Design review of a minibinder against a HepT-like domain-containing protein

The target was a HepT-like domain-containing protein from Chloroflexota.

Target sequence: MTPIQIERLAAEIENELEHLERIKTQIEEAGSRFGATAPDGFEIQGVALVLHDFYNAAENIFKRIALELGEGLPQGGEWHAVLLRNMTLRIPTLRPPVIRGETASSLDEFRRFRHRVRHAYGFTLRWSTLRGLLTEFDEAYHALVADVRQFVTFLKTMAKAD

Starting binder sequence: MRKKTAEERLEAVRRALKESKYFKDPAYQAFLEKFAEELKRRAEESGDPEFYYQFLEALLRFIQ

The predicted pose of the binder on its target:
Amino acid sequence: MTPIQIERLAAEIENELEHLERIKTQIEEAGSRFGATAPDGFEIQGVALVLHDFYNAAENIFKRIALELGEGLPQGGEWHAVLLRNMTLRIPTLRPPVIRGETASSLDEFRRFRHRVRHAYGFTLRWSTLRGLLTEFDEAYHALVADVRQFVTFLKTMAKAD
Amino acid sequence: MRKKTAEERLEAVRRALKESKYFKDPAYQAFLEKFAEELKRRAEESGDPEFYYQFLEALLRFIQ
Repeated sequence: MTPIQIERLAAEIENELEHLERIKTQIEEAGSRFGATAPDGFEIQGVALVLHDFYNAAENIFKRIALELGEGLPQGGEWHAVLLRNMTLRIPTLRPPVIRGETASSLDEFRRFRHRVRHAYGFTLRWSTLRGLLTEFDEAYHALVADVRQFVTFLKTMAKAD
Repeated sequence: MRKKTAEERLEAVRRALKESKYFKDPAYQAFLEKFAEELKRRAEESGDPEFYYQFLEALLRFIQ
């Protein structure tokens, strides 16, 4: 990759991190609002969509890295899970891990939930499931952001190649 | 600069549903449209309409 291509990838990832921060605010607001008052069925749907947005934004970062670095996207019906796992791998001569294995483990529950949201009618979503994800969100978010910021530092170092 | 109205947000969702390649099941489309209509109603009646507008925007992204 040229330095310009690397700088563009880094900038695009930083834009997605800004989007993630806005999603974090939305999730925190939902957690605050429904801490004392349980949501009804329509509000459960809204929270589910915001949790769906979280993993969607994370996956957009991973897809962009895979495509721009020439790895390509995985093939087959489980490509979302394979993409997440691939982000934990060191690829010799190409890149370090994008995220730690621990981070991928935290994200995997959100990946599975996103799949359910895309195929669920409202009556199949239970508040207990969403509340569990809300409880685990803070750790998953901060782990993701920390790892991705470290990867952006790697990209910027690579763009300054001697 | 100009904020979208609740009606404009609902119409964006309706348009996205019509154009969707993924959400072609009529029952599921009807469910999503009813959901958007309820979110609009709640936004209009709420002292905190931005909370429900965030859900309408999330729904629009979900459909697209």

All structures and outcomes here were computational predictions, and none was tested by experiment.

1. The starting binder served as the baseline for Y22A, F35Y and A58Q. Binder Y22 had grazed target R118, F35 had rested on target F42, Q45 and L49, and A58 had sat against target L49 and V50. Swapping in these edits was predicted to leave a weaker binder. The mutant could not be placed reliably on the target, so there were no contacts to show which edit was responsible.

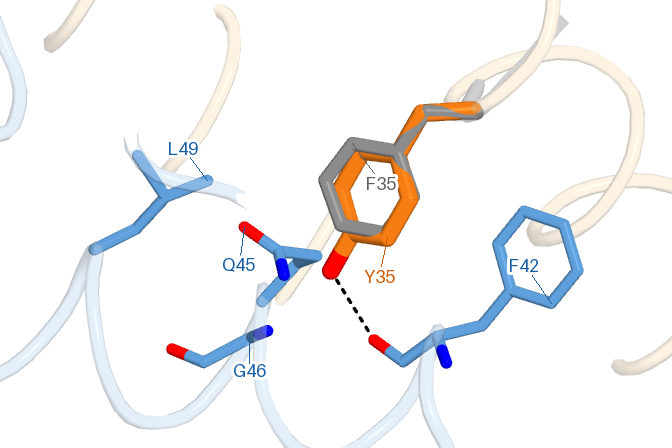
Binder edit F35Y, with the old side chain in gray, the new one in orange, and target F42, Q45, G46 and L49 in blue. In every panel, a dashed line is a polar contact in that particular model; the text counts only contacts that most of the models share.

2. R61E reversed the charge of a residue in binder helix 3 that had formed a salt bridge with target D53. Taken on its own, the edit appeared to disfavor predicted binding and was dropped. No dependable pose emerged, but the likely cost was the exchange of an attraction for a repulsion between acidic side chains.

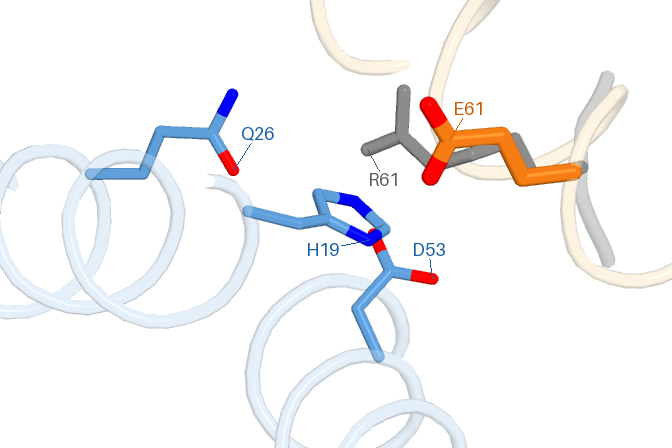
R61E laid onto the baseline pose, with target H19, Q26 and D53.

3. F51D, Q54N and F62N all fell in binder helix 3. F51 had lain against target E29, R33 and F34, and Q54 against target Q26. F62 had contacted target L49, H52, V117 and R118, with a backbone hydrogen bond to R118. The mutant's predicted affinity was far lower than the baseline's, and its position on the target was uncertain. Replacing aromatic rings with short polar groups probably removed much of the buried nonpolar surface, though the edits were not separated.

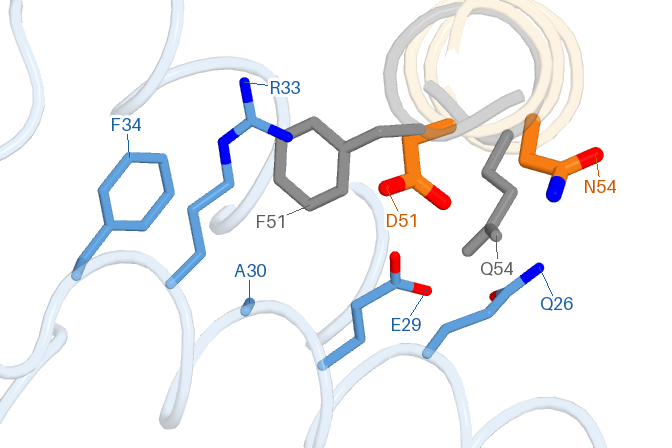
F51D and Q54N laid onto the baseline pose, with target Q26, E29, A30, R33 and F34.

4. K24R changed a binder loop residue that had made no lasting contact with the target. The prediction placed it above the baseline, and it was carried forward. The arginine also stayed clear of the target, so the contacts did not explain the gain.

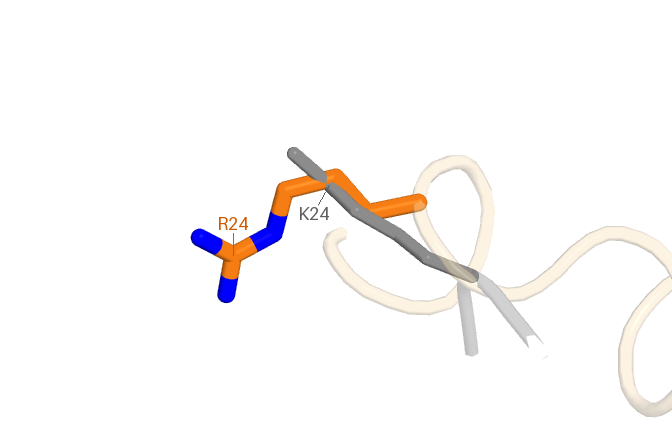
K24R, with no target residue near enough to draw.

5. The next mutant combined F35M in binder helix 2 with F55Y and L59F in helix 3. F35 had covered target F42, Q45 and L49, F55 had lain over target G46, V47 and V50, and L59 had met target L49. Introducing these edits lowered predicted binding, and the baseline stood. Binder M35 lost target L49 and binder Y55 lost target V47, while binder F59 still reached L49. This largely nonpolar patch seemed sensitive to side-chain shape, although no single edit could be blamed.

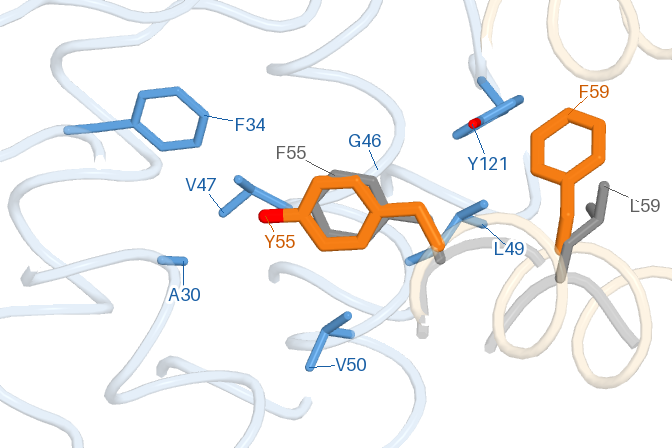
F55Y and L59F among target residues including G46, V47, L49 and V50.

6. A27E put an acid in binder helix 2, where the alanine had not consistently touched the target. Swapping it in was predicted to make a stronger binder, and the mutant became the baseline. The glutamate found no regular partner on the target either, which suggested an indirect effect.

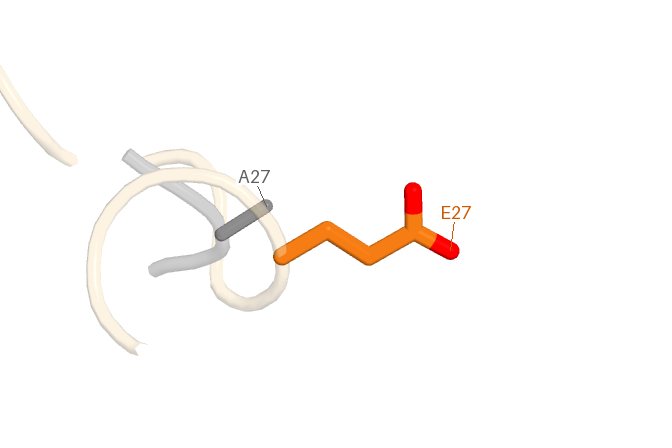
A27E, with no target residue within drawing distance.

7. F35Y added a hydroxyl to the binder ring that had rested on target F42, Q45 and L49. By itself, the edit appeared to disfavor binding in the model and was set aside. The tyrosine hydrogen-bonded to the backbone of target F42 and G46 and still touched F42 and Q45, but lost L49. Binder R61 also settled against target D53. In this baseline, the new bonds may not have repaid the lost packing and the cost of taking a hydroxyl out of water.

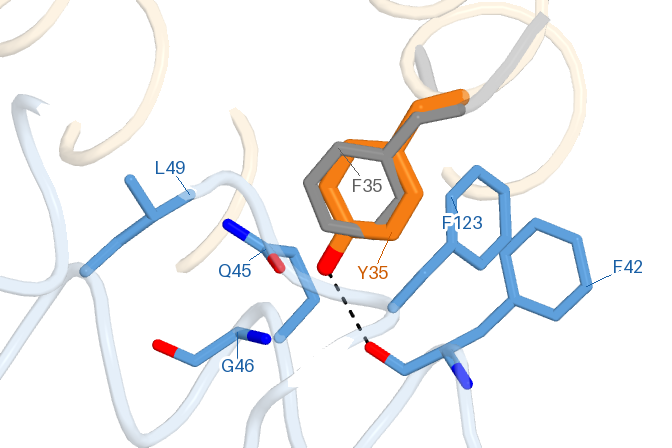
F35Y with target F42, Q45, G46, L49 and F123.

8. E38D, A58S and L59M were made together. E38, in binder helix 2, had leaned on target F42, while A58 and L59 in helix 3 had both touched target L49. Computed affinity was far lower than the baseline's, and no trustworthy complex was obtained. A shorter acid, a polar serine and a more flexible methionine could each have loosened the packing on these hydrophobic target residues.

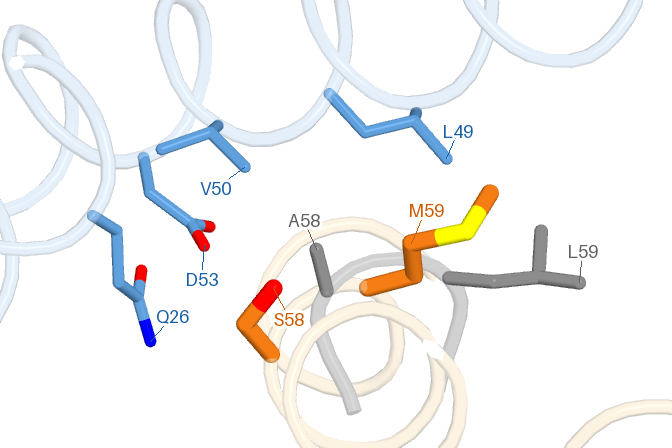
A58S and L59M laid onto the baseline pose, with target Q26, L49, V50 and D53.

9. F31Y in binder helix 2 was paired with Q54S in helix 3. F31 had lain against target G122 and F123, and Q54 against target Q26. The prediction put the pair above the baseline, and both edits were kept. Binder Y31 hydrogen-bonded to target Q45 and rested on target Y121, while binder S54 stayed against target Q26 and added a backbone hydrogen bond. Elsewhere, binder A58 reached target V50, and binder R61 gained packing and a hydrogen bond with target H19. Both helices may have seated better, but the credit could not be divided.

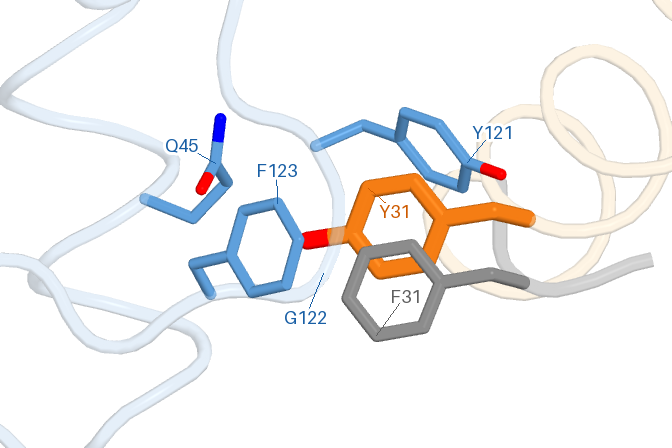
F31Y with target Q45, Y121, G122 and F123.

10. E38R reversed the charge of the binder helix 2 residue that had leaned on target F42. Introducing it lowered modelled binding, and it was not kept. The arginine still touched F42, so the contacts left the loss unexplained. One possibility was repulsion from the binder's own R42, a helical turn away.

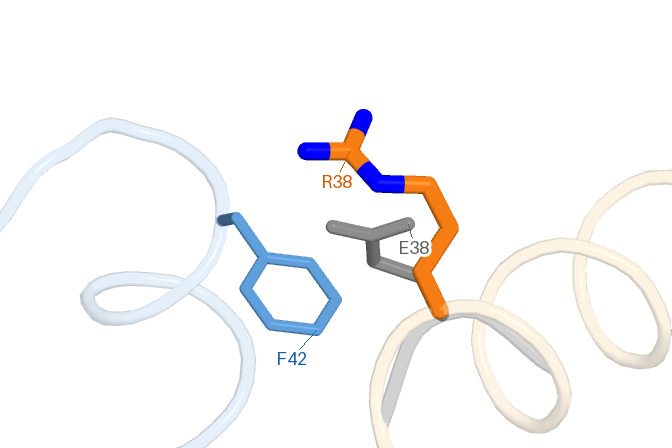
E38R beside target F42.

11. R42K and F51E altered binder helices 2 and 3. R42 had formed salt bridges with target D40 and E43 and lain against target F42, while F51 had covered target E29, A30, R33 and F34. Swapping in the pair was predicted to leave a much weaker binder, with no well-defined pose. Lysine kept the charge but lacked arginine's broad hydrogen-bonding group, and glutamate brought an acid close to target E29. Either could have contributed.

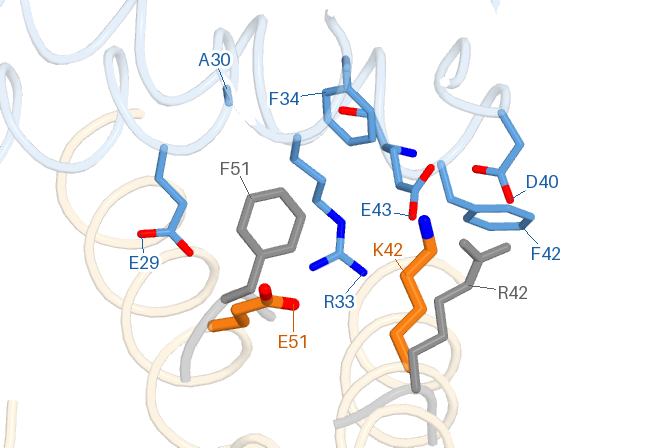
F51E and R42K laid onto the baseline pose, with target E29, A30, R33, F34, D40, F42 and E43.

12. F51L replaced the binder ring that had covered target E29, A30, R33 and F34. Taken alone, it appeared neutral for predicted binding, and the baseline was unchanged. Leucine kept all those neighbors, which suggested that the site did not require an aromatic ring. Binder F55 gained contact with target E43 and binder E57 hydrogen-bonded to target Q26, while binder D48 lost its salt bridge to target R33.

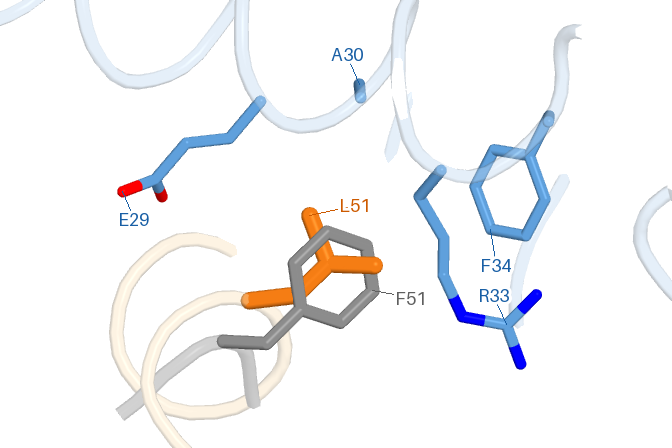
F51L with target E29, A30, R33 and F34.

13. D25E in a binder loop came with Y28F and R42Q in helix 2. D25 had brushed target Y121 and Y28 had rested on it, while R42 had paired with target D40 and E43 and touched target F42. The mutant's expected affinity was far below the baseline's. Binder E25 and F28 had no persistent hold on the target, and binder Q42 kept only target F42. The lost salt bridges were a plausible cause, although the release of Y121 may also have mattered.

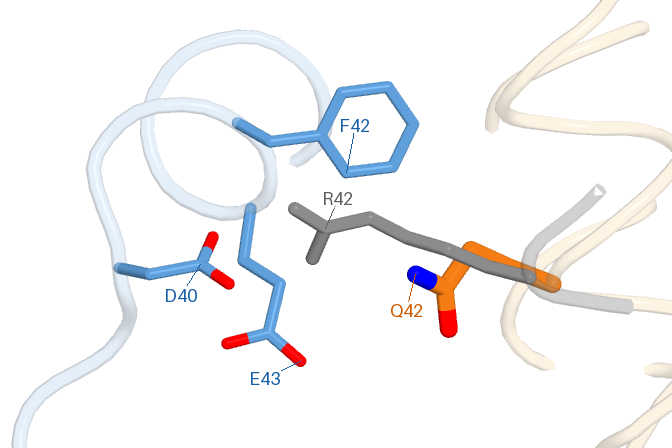
R42Q with target D40, F42 and E43.

14. F51I and A58R both lay in binder helix 3, where F51 had contacted target E29, A30, R33 and F34, and A58 had fitted against target L49 and V50. The prediction placed this mutant far below the baseline. Binder I51 made a backbone hydrogen bond to target E29 but no longer reached R33 or F34. Binder R58 kept alanine's neighbors and added a hydrogen bond to target Q26 and a salt bridge to target D53, and binder D48 no longer sat near the like charge of target E29. These polar gains were apparently outweighed, perhaps by the poorer fit of isoleucine or the bulk of arginine.

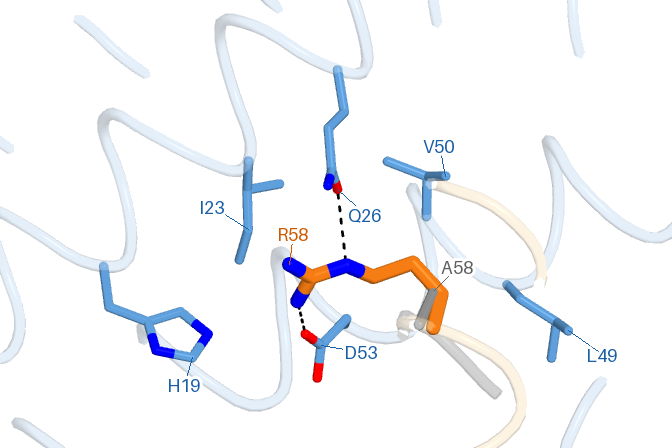
A58R with target H19, I23, Q26, L49, V50 and D53.

15. D48Y removed a binder loop acid that had formed a salt bridge with target R33 while lying near the acidic target E29. Introducing it left predicted binding about the same, and it was not adopted. The tyrosine rested against R33. An attraction and a repulsion had gone together, and their effects may have roughly cancelled.

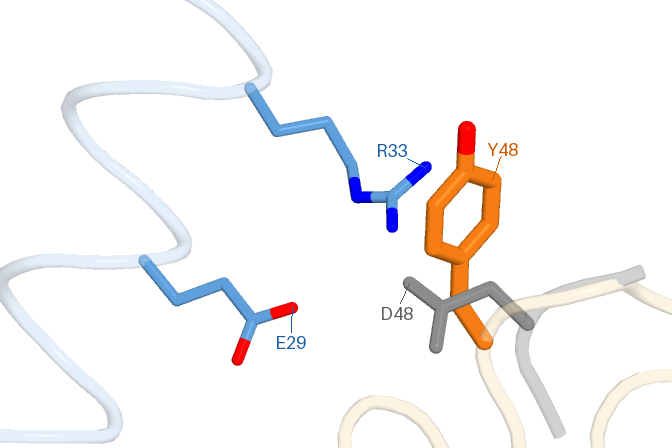
D48Y with target E29 and R33.

16. F35Y and F51L were tried again, now with E50R in binder helix 3. F35 had touched target F42, Q45 and L49, F51 had covered target E29, A30, R33 and F34, and E50 had lacked a regular target partner. Swapping in all three was predicted to give a stronger binder, which became the baseline. Binder Y35 and L51 made the same contacts as in their single mutants, and binder R50 only grazed target E29. Binder S54 and E57 gained hydrogen bonds to target E29 and Q26 respectively, and binder F55 reached target E43. Binder D48 lost both its bridge to target R33 and its closeness to E29. Since F35Y alone had been unfavorable and F51L neutral, the gain probably came from E50R easing repulsion near target E29, or from the edits acting together.

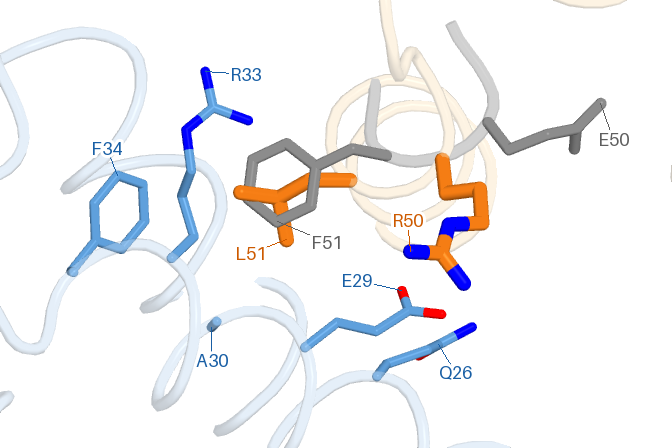
F51L and E50R with target Q26, E29, A30, R33 and F34.

17. Y22R changed a binder loop residue that had made no sustained target contact in this baseline. On its own, the edit appeared to make little difference to computed binding, and the baseline stood. The arginine lay near the like charge of target R118, a repulsion that surrounding water may have softened, and binder R61 lost its packing against target H19.

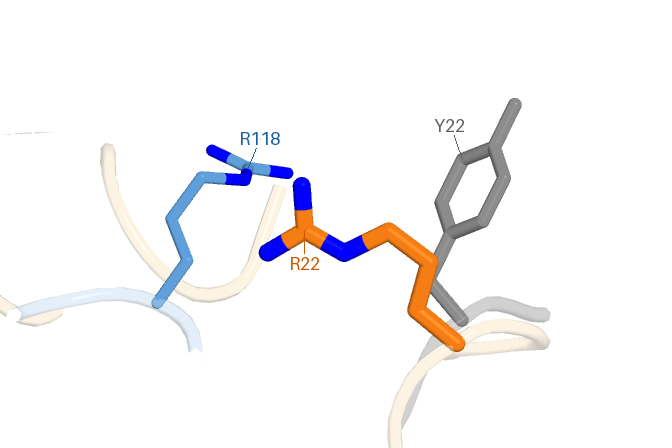
Y22R beside target R118.

18. Y22R was then combined with R9Y and E11Q in binder helix 1. None of the old residues had consistently touched the target. Predicted affinity was higher than the baseline's, and all three edits were carried forward. Binder Y9 and Q11 stayed off the interface, and binder R22 again lay near target R118. Because Y22R alone had been neutral, the gain seemed to need one or both helix 1 edits, for reasons the contacts did not reveal.

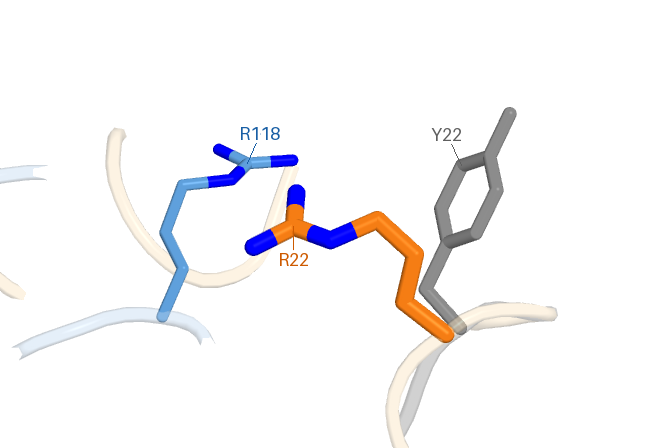
Y22R in the combined mutant, with target R118.

19. R22H in the binder loop was paired with F55E in helix 3. Binder R22 had sat near target R118, and F55 had lain across target E43, G46, V47 and V50. The prediction ranked the pair far below the baseline, and neither was kept. Binder H22 touched and hydrogen-bonded to target R118, but binder E55 only skimmed target G46 and L49. Binder F23, Y35 and L39 gained contact with target R118, L49 and F42 respectively, while Y35 lost its bond to the F42 backbone and binder L51 lost target E29 and A30. A charge in place of a ring on nonpolar surface was the likelier cause, though F55E was not tested alone.

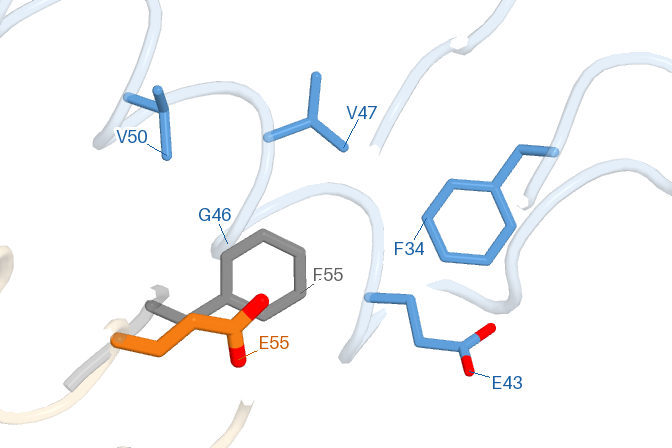
F55E with target F34, E43, G46, V47 and V50.

The best design was mutant 18, which carried R9Y, E11Q, Y22R, K24R, A27E, F31Y, F35Y, E50R, F51L and Q54S. It was predicted to bind far better than the starting binder, and its interface was modelled with confidence.

Final binder sequence: MRKKTAEEYLQAVRRALKESKRFRDPEYQAYLEKYAEELKRRAEESGDPRLYYSFLEALLRFIQ

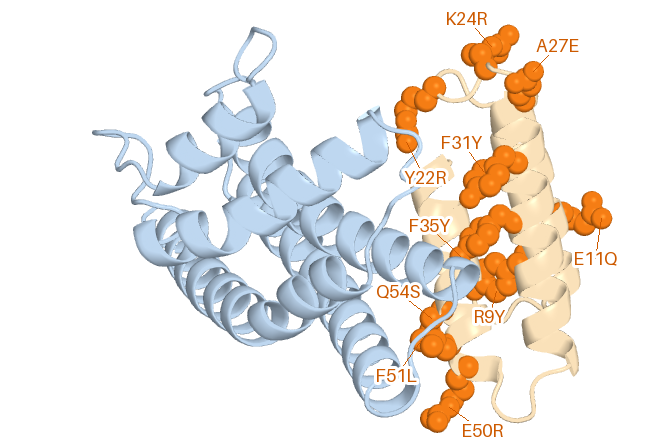
The whole final complex, with the target in pale blue, the binder in pale orange and the side chains that differ from the start as orange spheres.

The predictions favored a binder whose helices 2 and 3 covered the target's nonpolar surface closely. Binder F55 lay over target G46, V47 and V50, while the small A58 and the larger L59 and F62 gathered around target L49. Binder position 51 accepted phenylalanine or leucine against target A30, R33 and F34. On helix 2, binder Y28 rested on target Y121, and glutamate was preferred to arginine at position 38, beside target F42.

Around that core, the predictions favored arginines facing the target's acids, with binder R42 at target D40 and E43 and binder R61 at target D53. Binder Y31 hydrogen-bonded to target Q45, and the unedited Y52 to target R33 and E43. Binder Y31, Y35 and S54 entered only alongside other edits, and Y35 had been unfavorable alone. Positions away from the interface also offered gains, as K24R and A27E showed.

The predictions argued against an acid at binder position 61 and, on the evidence of combined edits, against replacing binder R42 or A58 or putting acidic or small polar side chains at 51, 55 or 62. Extra hydrogen bonds and salt bridges did not reliably improve predicted binding when nonpolar packing was lost in the same mutant.